# Reviewing an antibody interface with an HxlR-type HTH protein

An arginine on one of the target's strands stood out in the starting model, where light-chain aspartates paired with its charge and a tyrosine lay against it. The target was an HTH hxlR-type domain-containing protein from Streptomycetaceae, possibly a single domain of it, and the binder was an antibody Fv.

Target sequence: MEVISGKWKVLVLWALRDQARRFGDLRRQVPGVSEKVLIQQLRELEADGIVLRETYDEAPLRVEYSLTEDGLALELALRPLGAWGRGRLPVQASDAS

Starting design: VH: DVKLVESGGGLVKLGGSLKLSCAASGFDIRLARLSWVRQTPEKRLELVAVILQQYDETYYPDTVKGRFTISRDNAQNTLYLQMSSLKSEDTALYYCARIVYIPGRSVWYWGQGTTLTVSS VL: DVVMTQTPLSLPVSLGDQASISCRSSQSLVDDYGENKLHWYLQKPGQSPKLLIYKGSNRASGVPDRFSGSGSGTDFTLKISRVEAEDLGVYFCSQVLTPLITFGGGTKLEIK

The predicted pose of the binder on its target:
Amino acid sequence: MEVISGKWKVLVLWALRDQARRFGDLRRQVPGVSEKVLIQQLRELEADGIVLRETYDEAPLRVEYSLTEDGLALELALRPLGAWGRGRLPVQASDAS
Amino acid sequence: DVKLVESGGGLVKLGGSLKLSCAASGFDIRLARLSWVRQTPEKRLELVAVILQQYDETYYPDTVKGRFTISRDNAQNTLYLQMSSLKSEDTALYYCARIVYIPGRSVWYWGQGTTLTVSS
Amino acid sequence: DVVMTQTPLSLPVSLGDQASISCRSSQSLVDDYGENKLHWYLQKPGQSPKLLIYKGSNRASGVPDRFSGSGSGTDFTLKISRVEAEDLGVYFCSQVLTPLITFGGGTKLEIK
Repeated sequence: MEVISGKWKVLVLWALRDQARRFGDLRRQVPGVSEKVLIQQLRELEADGIVLRETYDEAPLRVEYSLTEDGLALELALRPLGAWGRGRLPVQASDAS
Repeated sequence: DVKLVESGGGLVKLGGSLKLSCAASGFDIRLARLSWVRQTPEKRLELVAVILQQYDETYYPDTVKGRFTISRDNAQNTLYLQMSSLKSEDTALYYCARIVYIPGRSVWYWGQGTTLTVSS
Repeated sequence: DVVMTQTPLSLPVSLGDQASISCRSSQSLVDDYGENKLHWYLQKPGQSPKLLIYKGSNRASGVPDRFSGSGSGTDFTLKISRVEAEDLGVYFCSQVLTPLITFGGGTKLEIK
């Protein structure tokens, strides 16, 4: 449970479920997160063995984030919980104004 | 219980082709990072193909790029290495390997290997 | 591809001697966190390679303290302070900075 504390970590796992992403793309996939918060969340997920950060030899040097095998297993285990939680959130209809 | 069992090695002539198989059990290869690593008679190790977990992105060293193709069949839990245009320097013991990343390091799970001999 | 150059390729020693193995990479292995993405492995006869040292200097679980790793950037060293018979095998350095992991040429440690 400590590994998945906080909404940002769940959103990061979701964003990385099917491809590796550079930091900028990952930030776009996690709406509302600040750069500082995302950096910290990624460092914590790396330290927990959930996220892998790899460097590619090109100019400029490309860094990408992906899920480890454990990270993929965790993301799959969390999908039913995420769907349950989304179903409970109220949705403000814009046309009802 | 993790197992990796390679098969399909043998004697092949220069310029020939061969497909290696690796039967995996005890884990889901869709979630795993998998590779083929060869060990030459001189005991040099070379990763000749890697396939990334879930996404199927692949990487090859320049020594085999364009000649070797890694693939997997998730339904049969089996990894493959298709090799073509074989050269004498491709003679080696070929291992199937699973790479597990944990904080700060990687843990390798190796099969027993299958031998490819390329003859003139 | 990142080229790993390992010396010597053969290292005969007497039991109790110190052994030293050098590994040089074609590019820096320091990531943007300042960590060295270099590991050392031992392959004993008839076995698969096993991790000894990770991130240049950290001993893996169960590895005796007579093994030590040092170095940074492009130049790394593995030392065995007192060689024992169980240390026989082939030692490999490996860069793990990139997905295309590459190995040094190996050092065969032999007891005279």

All structures and outcomes here were computed, not measured. Antibody residues are marked HC (heavy chain) or LC (light chain), and unmarked residues belong to the target. Numbering runs sequentially along each chain.

At the start, CDR-L1 surrounded that arginine, Arg53, while CDR-L3 lay along Thr55 and Tyr56. The heavy chain met the acidic Glu54 and Glu69 and covered a nonpolar helical patch formed by Leu72, Ala73 and Leu76.

## Round 1: HC L31W

Predicted affinity fell with HC L31W in CDR-H1, and the change was dropped. The leucine had rested against Leu72, Ala73 and Leu76, whereas tryptophan kept only Leu72. The salt bridge from LC Asp31 to Arg53 also disappeared. The rigid indole was probably too bulky to follow the helix surface.

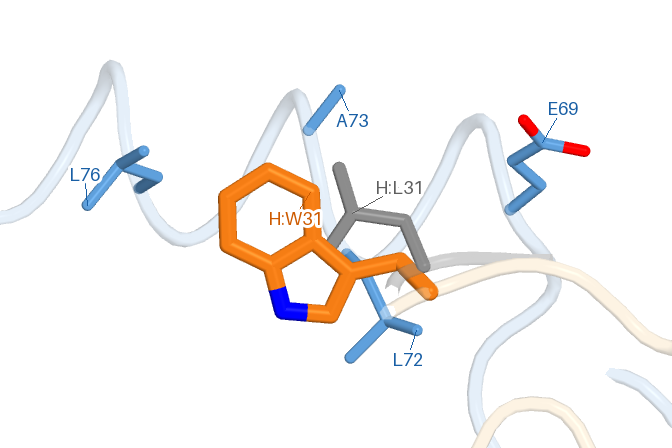
HC L31W, with the old side chain in gray, the new one in orange, and target Glu69, Leu72, Ala73 and Leu76 in blue. In every panel, a dashed line is a polar contact in that particular model; the text goes by what most predictions agree on, which may be fewer bonds.

## Round 2: LC D31E

LC D31E in CDR-L1 was predicted to be neutral, so aspartate stayed. Glutamate preserved the salt bridge to Arg53 and added some packing against it. The negative charge apparently served equally well at either length.

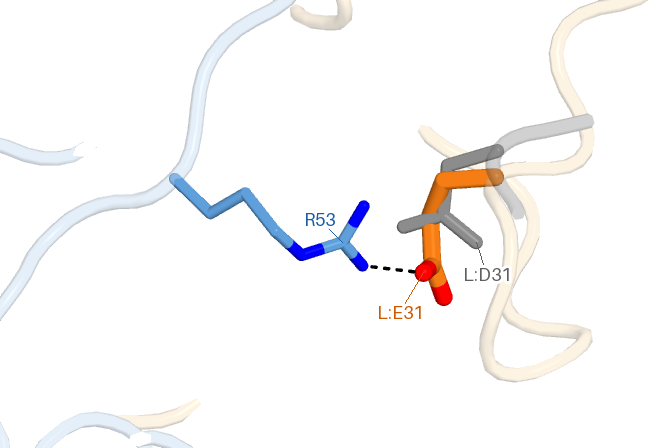
LC D31E beside target Arg53.

## Round 3: HC Q54G

The modelled interaction got stronger with HC Q54G in CDR-H2, which became the best design so far. Glutamine had hydrogen-bonded to the Arg17 backbone and leaned on Leu72. Glycine only grazed Leu72, but neighbouring HC Gln53 gained contact with Thr68. Removing the side chain may have let the loop settle more comfortably, outweighing the lost contacts.

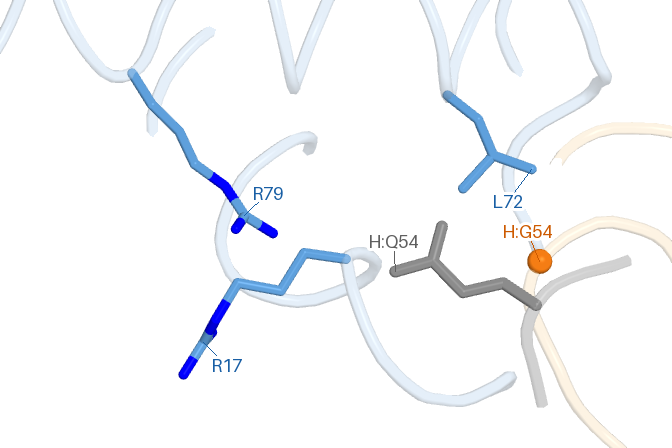
HC Q54G with target Arg17, Leu72 and Arg79.

## Round 4: HC Q53M

HC Q53M, one position earlier in CDR-H2, was predicted to be strongly deleterious and was discarded. Glutamine had hydrogen-bonded to the Leu67 backbone while touching Thr68 and Leu72. Methionine lay against Thr68 and Glu69, losing both the hydrogen bond and Leu72. The amide likely anchored the loop in a way that a thioether could not.

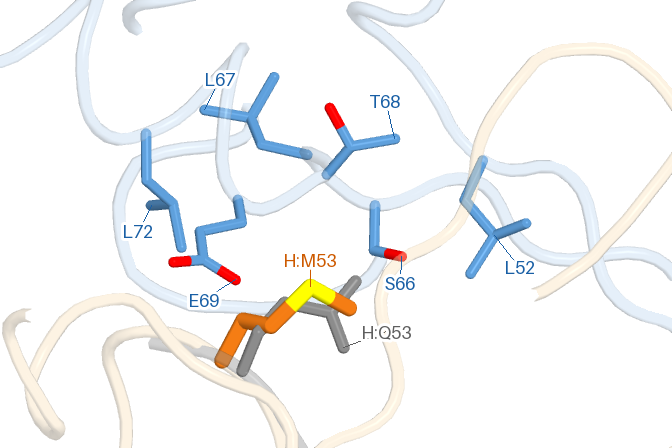
HC Q53M near target Leu67, Thr68, Glu69 and Leu72.

## Round 5: HC Y101G

With HC Y101G in CDR-H3, predicted affinity decreased sharply, and tyrosine was retained. Its ring had covered Leu52, while glycine made only a glancing contact with Thr68. The loss of nonpolar packing, perhaps together with a looser loop, was the plausible cause.

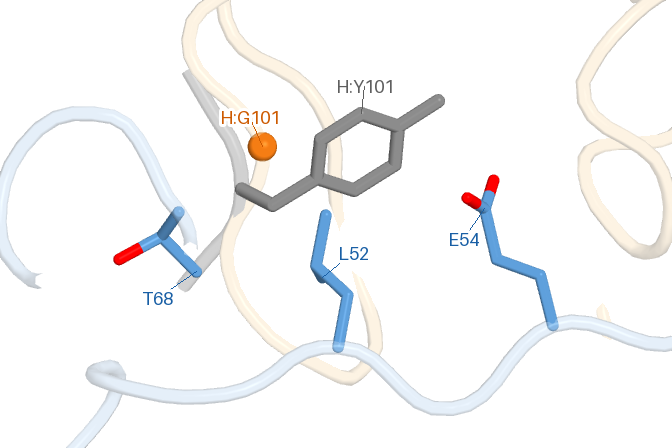
HC Y101G with target Leu52, Glu54 and Thr68.

## Round 6: HC Y55W

HC Y55W in CDR-H2 left predicted affinity about level and was not adopted. Both rings sat against Asp18, Gln19, Ala20 and Ser66. Tryptophan lacked tyrosine's hydrogen bonds to the Leu16 and Leu67 backbone, and HC Gln53 lost contact with Thr68. Aromatic coverage seemed to matter more here than those bonds, or the larger ring made up for them.

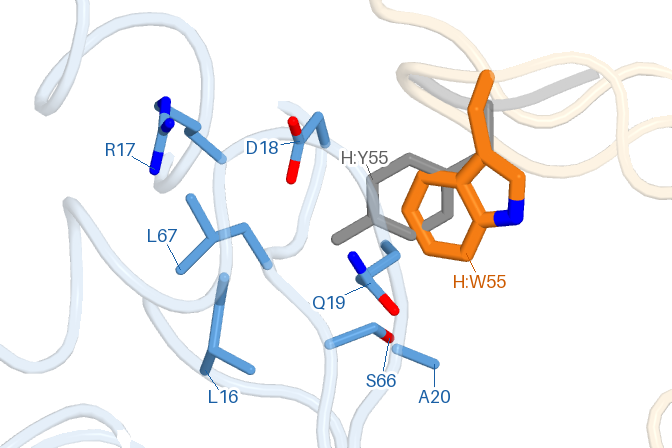
HC Y55W among target Leu16, Asp18, Gln19, Ala20, Ser66 and Leu67.

## Round 7: HC Y101R

The modelled interaction got much weaker with HC Y101R, which was set aside. Arginine still reached Leu52, as tyrosine had, and added a salt bridge to Glu54. The contacts alone did not explain the loss, though a flexible, charged chain may have been a poor substitute for a flat ring over leucine.

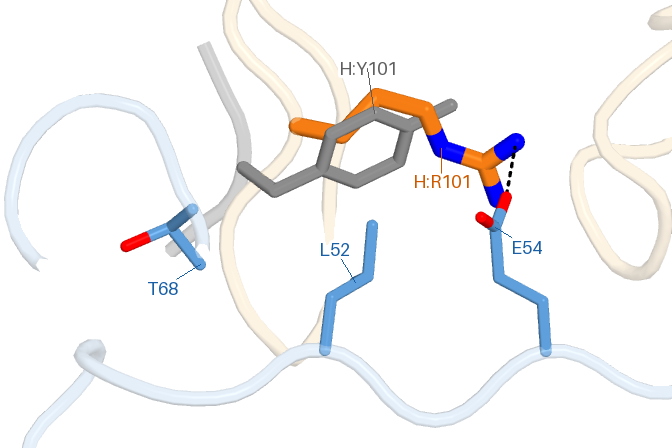
HC Y101R beside target Leu52, Glu54 and Thr68.

## Round 8: HC P103T

Predicted affinity fell steeply after HC P103T in CDR-H3, so proline remained. It had nestled against Gly49. The threonine variant could not be placed reliably on the target, leaving its contacts unknown. Proline restricts the backbone and may have held the loop in a suitable shape.

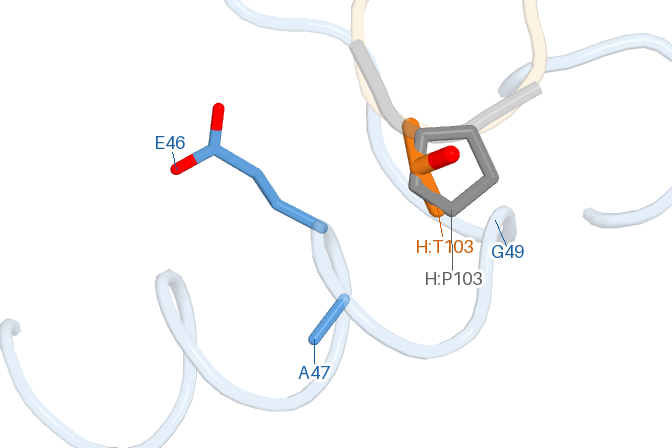
HC P103T, overlaid on the earlier design's pose, with target Glu46, Ala47 and Gly49.

## Round 9: HC E57R

HC E57R in CDR-H2 was predicted to be beneficial and joined HC Q54G in the best design so far. The glutamate had sat close to the similarly charged Glu64. Arginine formed a salt bridge with that residue and a hydrogen bond to Tyr56, although it also came near the positive Arg62. Turning repulsion into attraction at Glu64 probably helped outweigh that drawback.

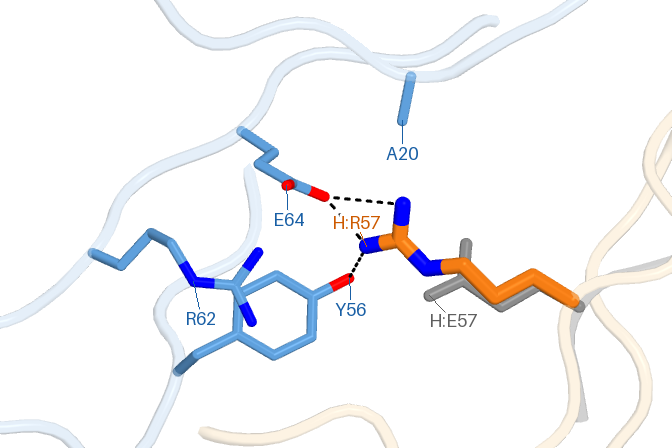
HC E57R with target Ala20, Tyr56, Arg62 and Glu64.

## Round 10: LC Y33G

Predicted affinity hardly moved with LC Y33G in CDR-L1, and the change was not kept. Tyrosine had made both hydrogen bonds and packing contacts with Glu46 and Arg53, whereas glycine scarcely reached Arg53. The contacts did not explain this tolerance. Exposed hydrogen bonds can be worth little, however, because water competes for the same groups.

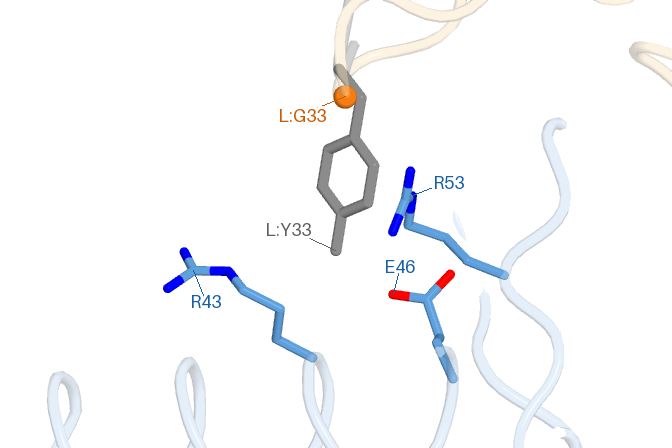
LC Y33G near target Arg43, Glu46 and Arg53.

## Round 11: HC A32K

HC A32K in CDR-H1 weakened the modelled interaction and was rejected. Alanine had just brushed Glu69, and lysine lay against it without forming a salt bridge. Meanwhile, HC Leu31 lost its hold on Leu72, Ala73 and Leu76. Accommodating the long side chain appeared to pull its neighbour off the helix.

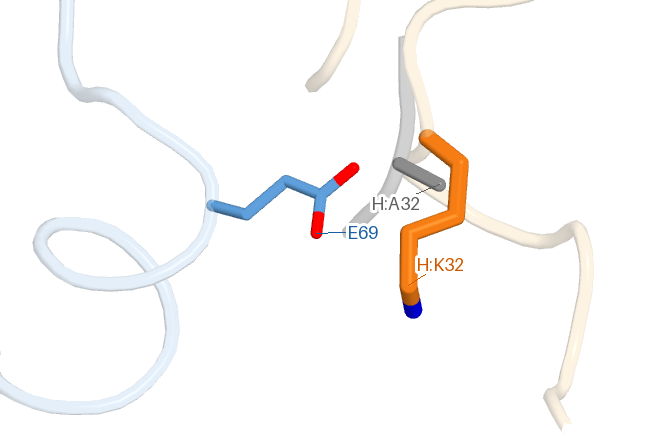
HC A32K beside target Glu69.

## Round 12: HC Y101E

Predicted affinity decreased with HC Y101E, so tyrosine again stayed. Glutamate kept contact with Leu52, but HC Leu31 lost Leu72 and LC Tyr33 lost its hydrogen bond to Arg53. Together with the glycine and arginine results, this suggested that the position suited an uncharged ring, and that merely reaching Leu52 was insufficient.

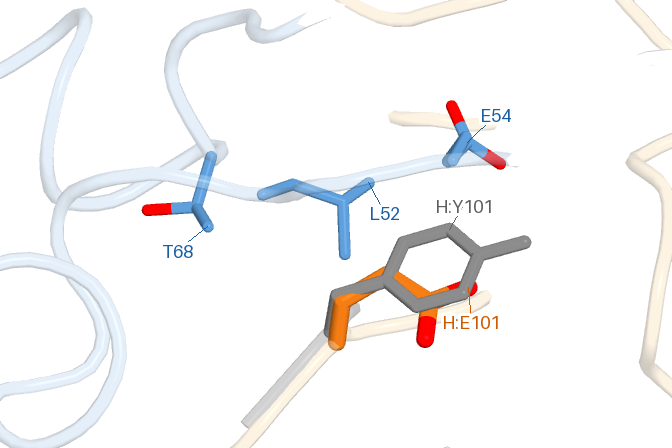
HC Y101E facing target Leu52, Glu54 and Thr68.

## Round 13: HC R98K

At the base of CDR-H3, HC R98K was predicted to be neutral and was not carried forward. Lysine reproduced arginine's salt bridge to Glu69, implying that either positive group could serve.

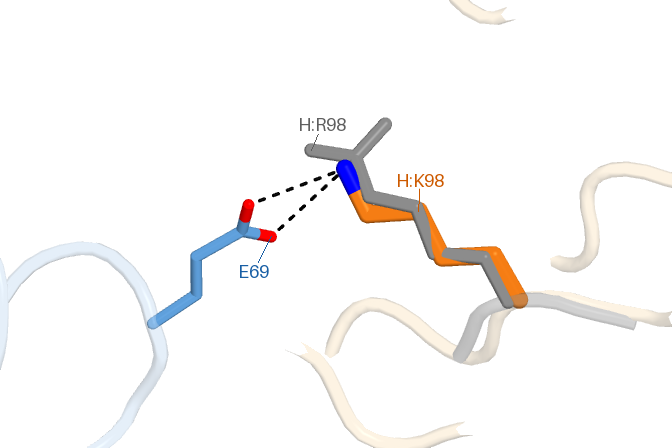
HC R98K with target Glu69.

## Round 14: HC L31Y

HC L31Y was predicted to be deleterious, leaving leucine in place. Tyrosine maintained contact with Leu72 and Leu76 but gave up Ala73. Tryptophan had also lost Ala73, so a smaller, branched side chain seemed to fit this patch better than either ring.

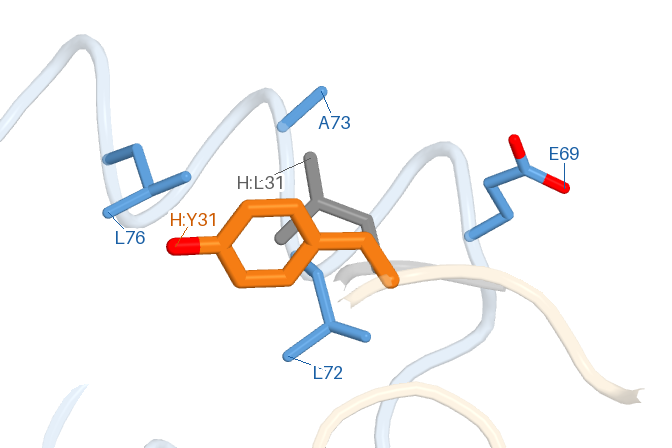
HC L31Y near target Glu69, Leu72, Ala73 and Leu76.

## Round 15: LC T98H

The modelled interaction was essentially unchanged by LC T98H in CDR-L3, and threonine was kept. Threonine had touched Asp57, while histidine rested on Tyr56 instead. The exchange was apparently an even one.

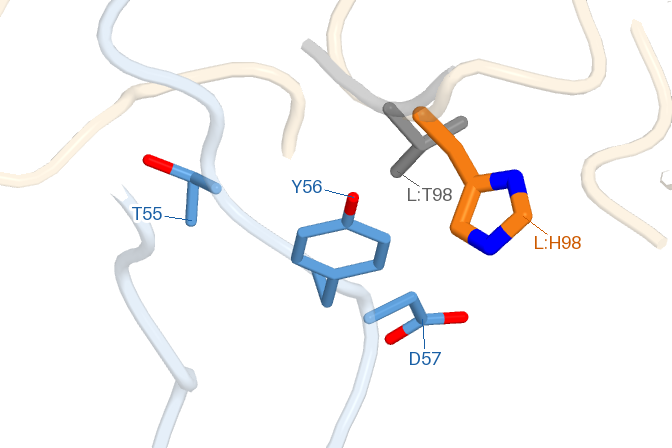
LC T98H alongside target Thr55, Tyr56 and Asp57.

## Round 16: HC V100Y

Predicted affinity rose with HC V100Y in CDR-H3, and the change was adopted. Valine had only skimmed Glu69. Tyrosine lay against both Glu69 and Asp70 and hydrogen-bonded to Asp70. Its longer reach and polar tip probably suited this acidic end of the helix.

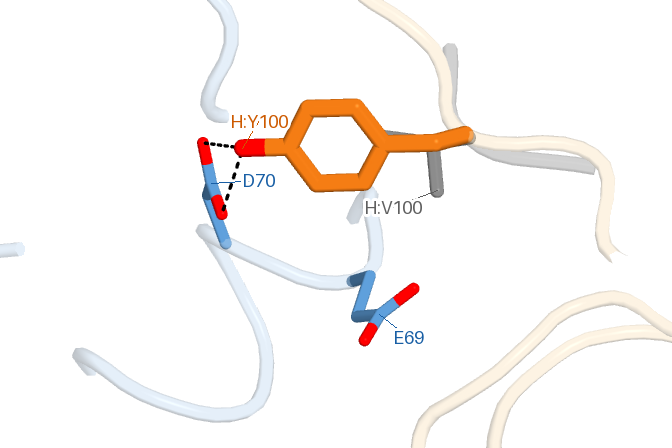
HC V100Y with target Glu69 and Asp70.

## The final design

The best design overall combined HC Q54G, HC E57R and HC V100Y with the original light chain. Its predicted affinity was far higher than at the start, and its interface was modelled with confidence.

Final design: VH: DVKLVESGGGLVKLGGSLKLSCAASGFDIRLARLSWVRQTPEKRLELVAVILQGYDRTYYPDTVKGRFTISRDNAQNTLYLQMSSLKSEDTALYYCARIYYIPGRSVWYWGQGTTLTVSS VL: DVVMTQTPLSLPVSLGDQASISCRSSQSLVDDYGENKLHWYLQKPGQSPKLLIYKGSNRASGVPDRFSGSGSGTDFTLKISRVEAEDLGVYFCSQVLTPLITFGGGTKLEIK

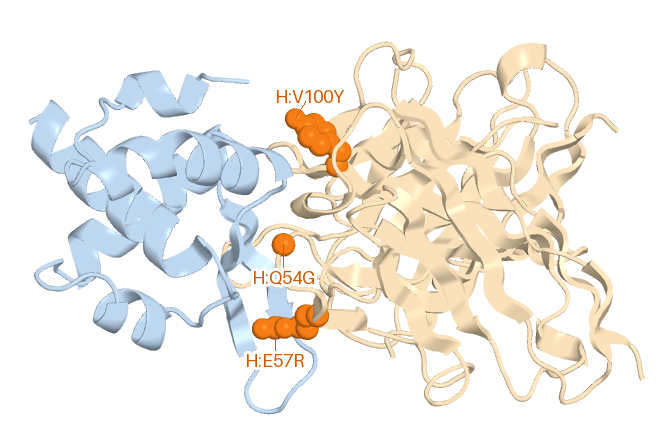
The whole final complex, with the target pale blue, the binder pale orange, and side chains that differ from the start as orange spheres.

## What this target wants from a binder

The predictions favored an interface carried by the heavy chain: aliphatic HC Leu31 on Leu72, Ala73 and Leu76, the HC Gln53 amide at the Leu67 backbone, aromatic HC Tyr101 over Leu52, and rigid HC Pro103 beside Gly49. They also rewarded the minimal HC Gly54, the positive HC Arg57 opposite Glu64, and the hydrogen-bonding ring of HC Tyr100 at Asp70.

There was more latitude elsewhere. Arginine or lysine served at HC position 98, tyrosine or tryptophan at HC 55, either acid at LC 31, threonine or histidine at LC 98, and even glycine at LC 33. The HC Arg33 salt bridge to Glu54 and the backbone hydrogen bond between LC Leu97 and Thr55 were present in both the starting and final models, but their importance went untested.

The predictions argued against large rings at HC 31, lysine at HC 32, methionine at HC 53, glycine or a charged residue at HC 101, and threonine at HC 103. Added positive charge was favored where it replaced a repulsive pairing, but not where it disturbed or replaced a side chain on the target's nonpolar surface.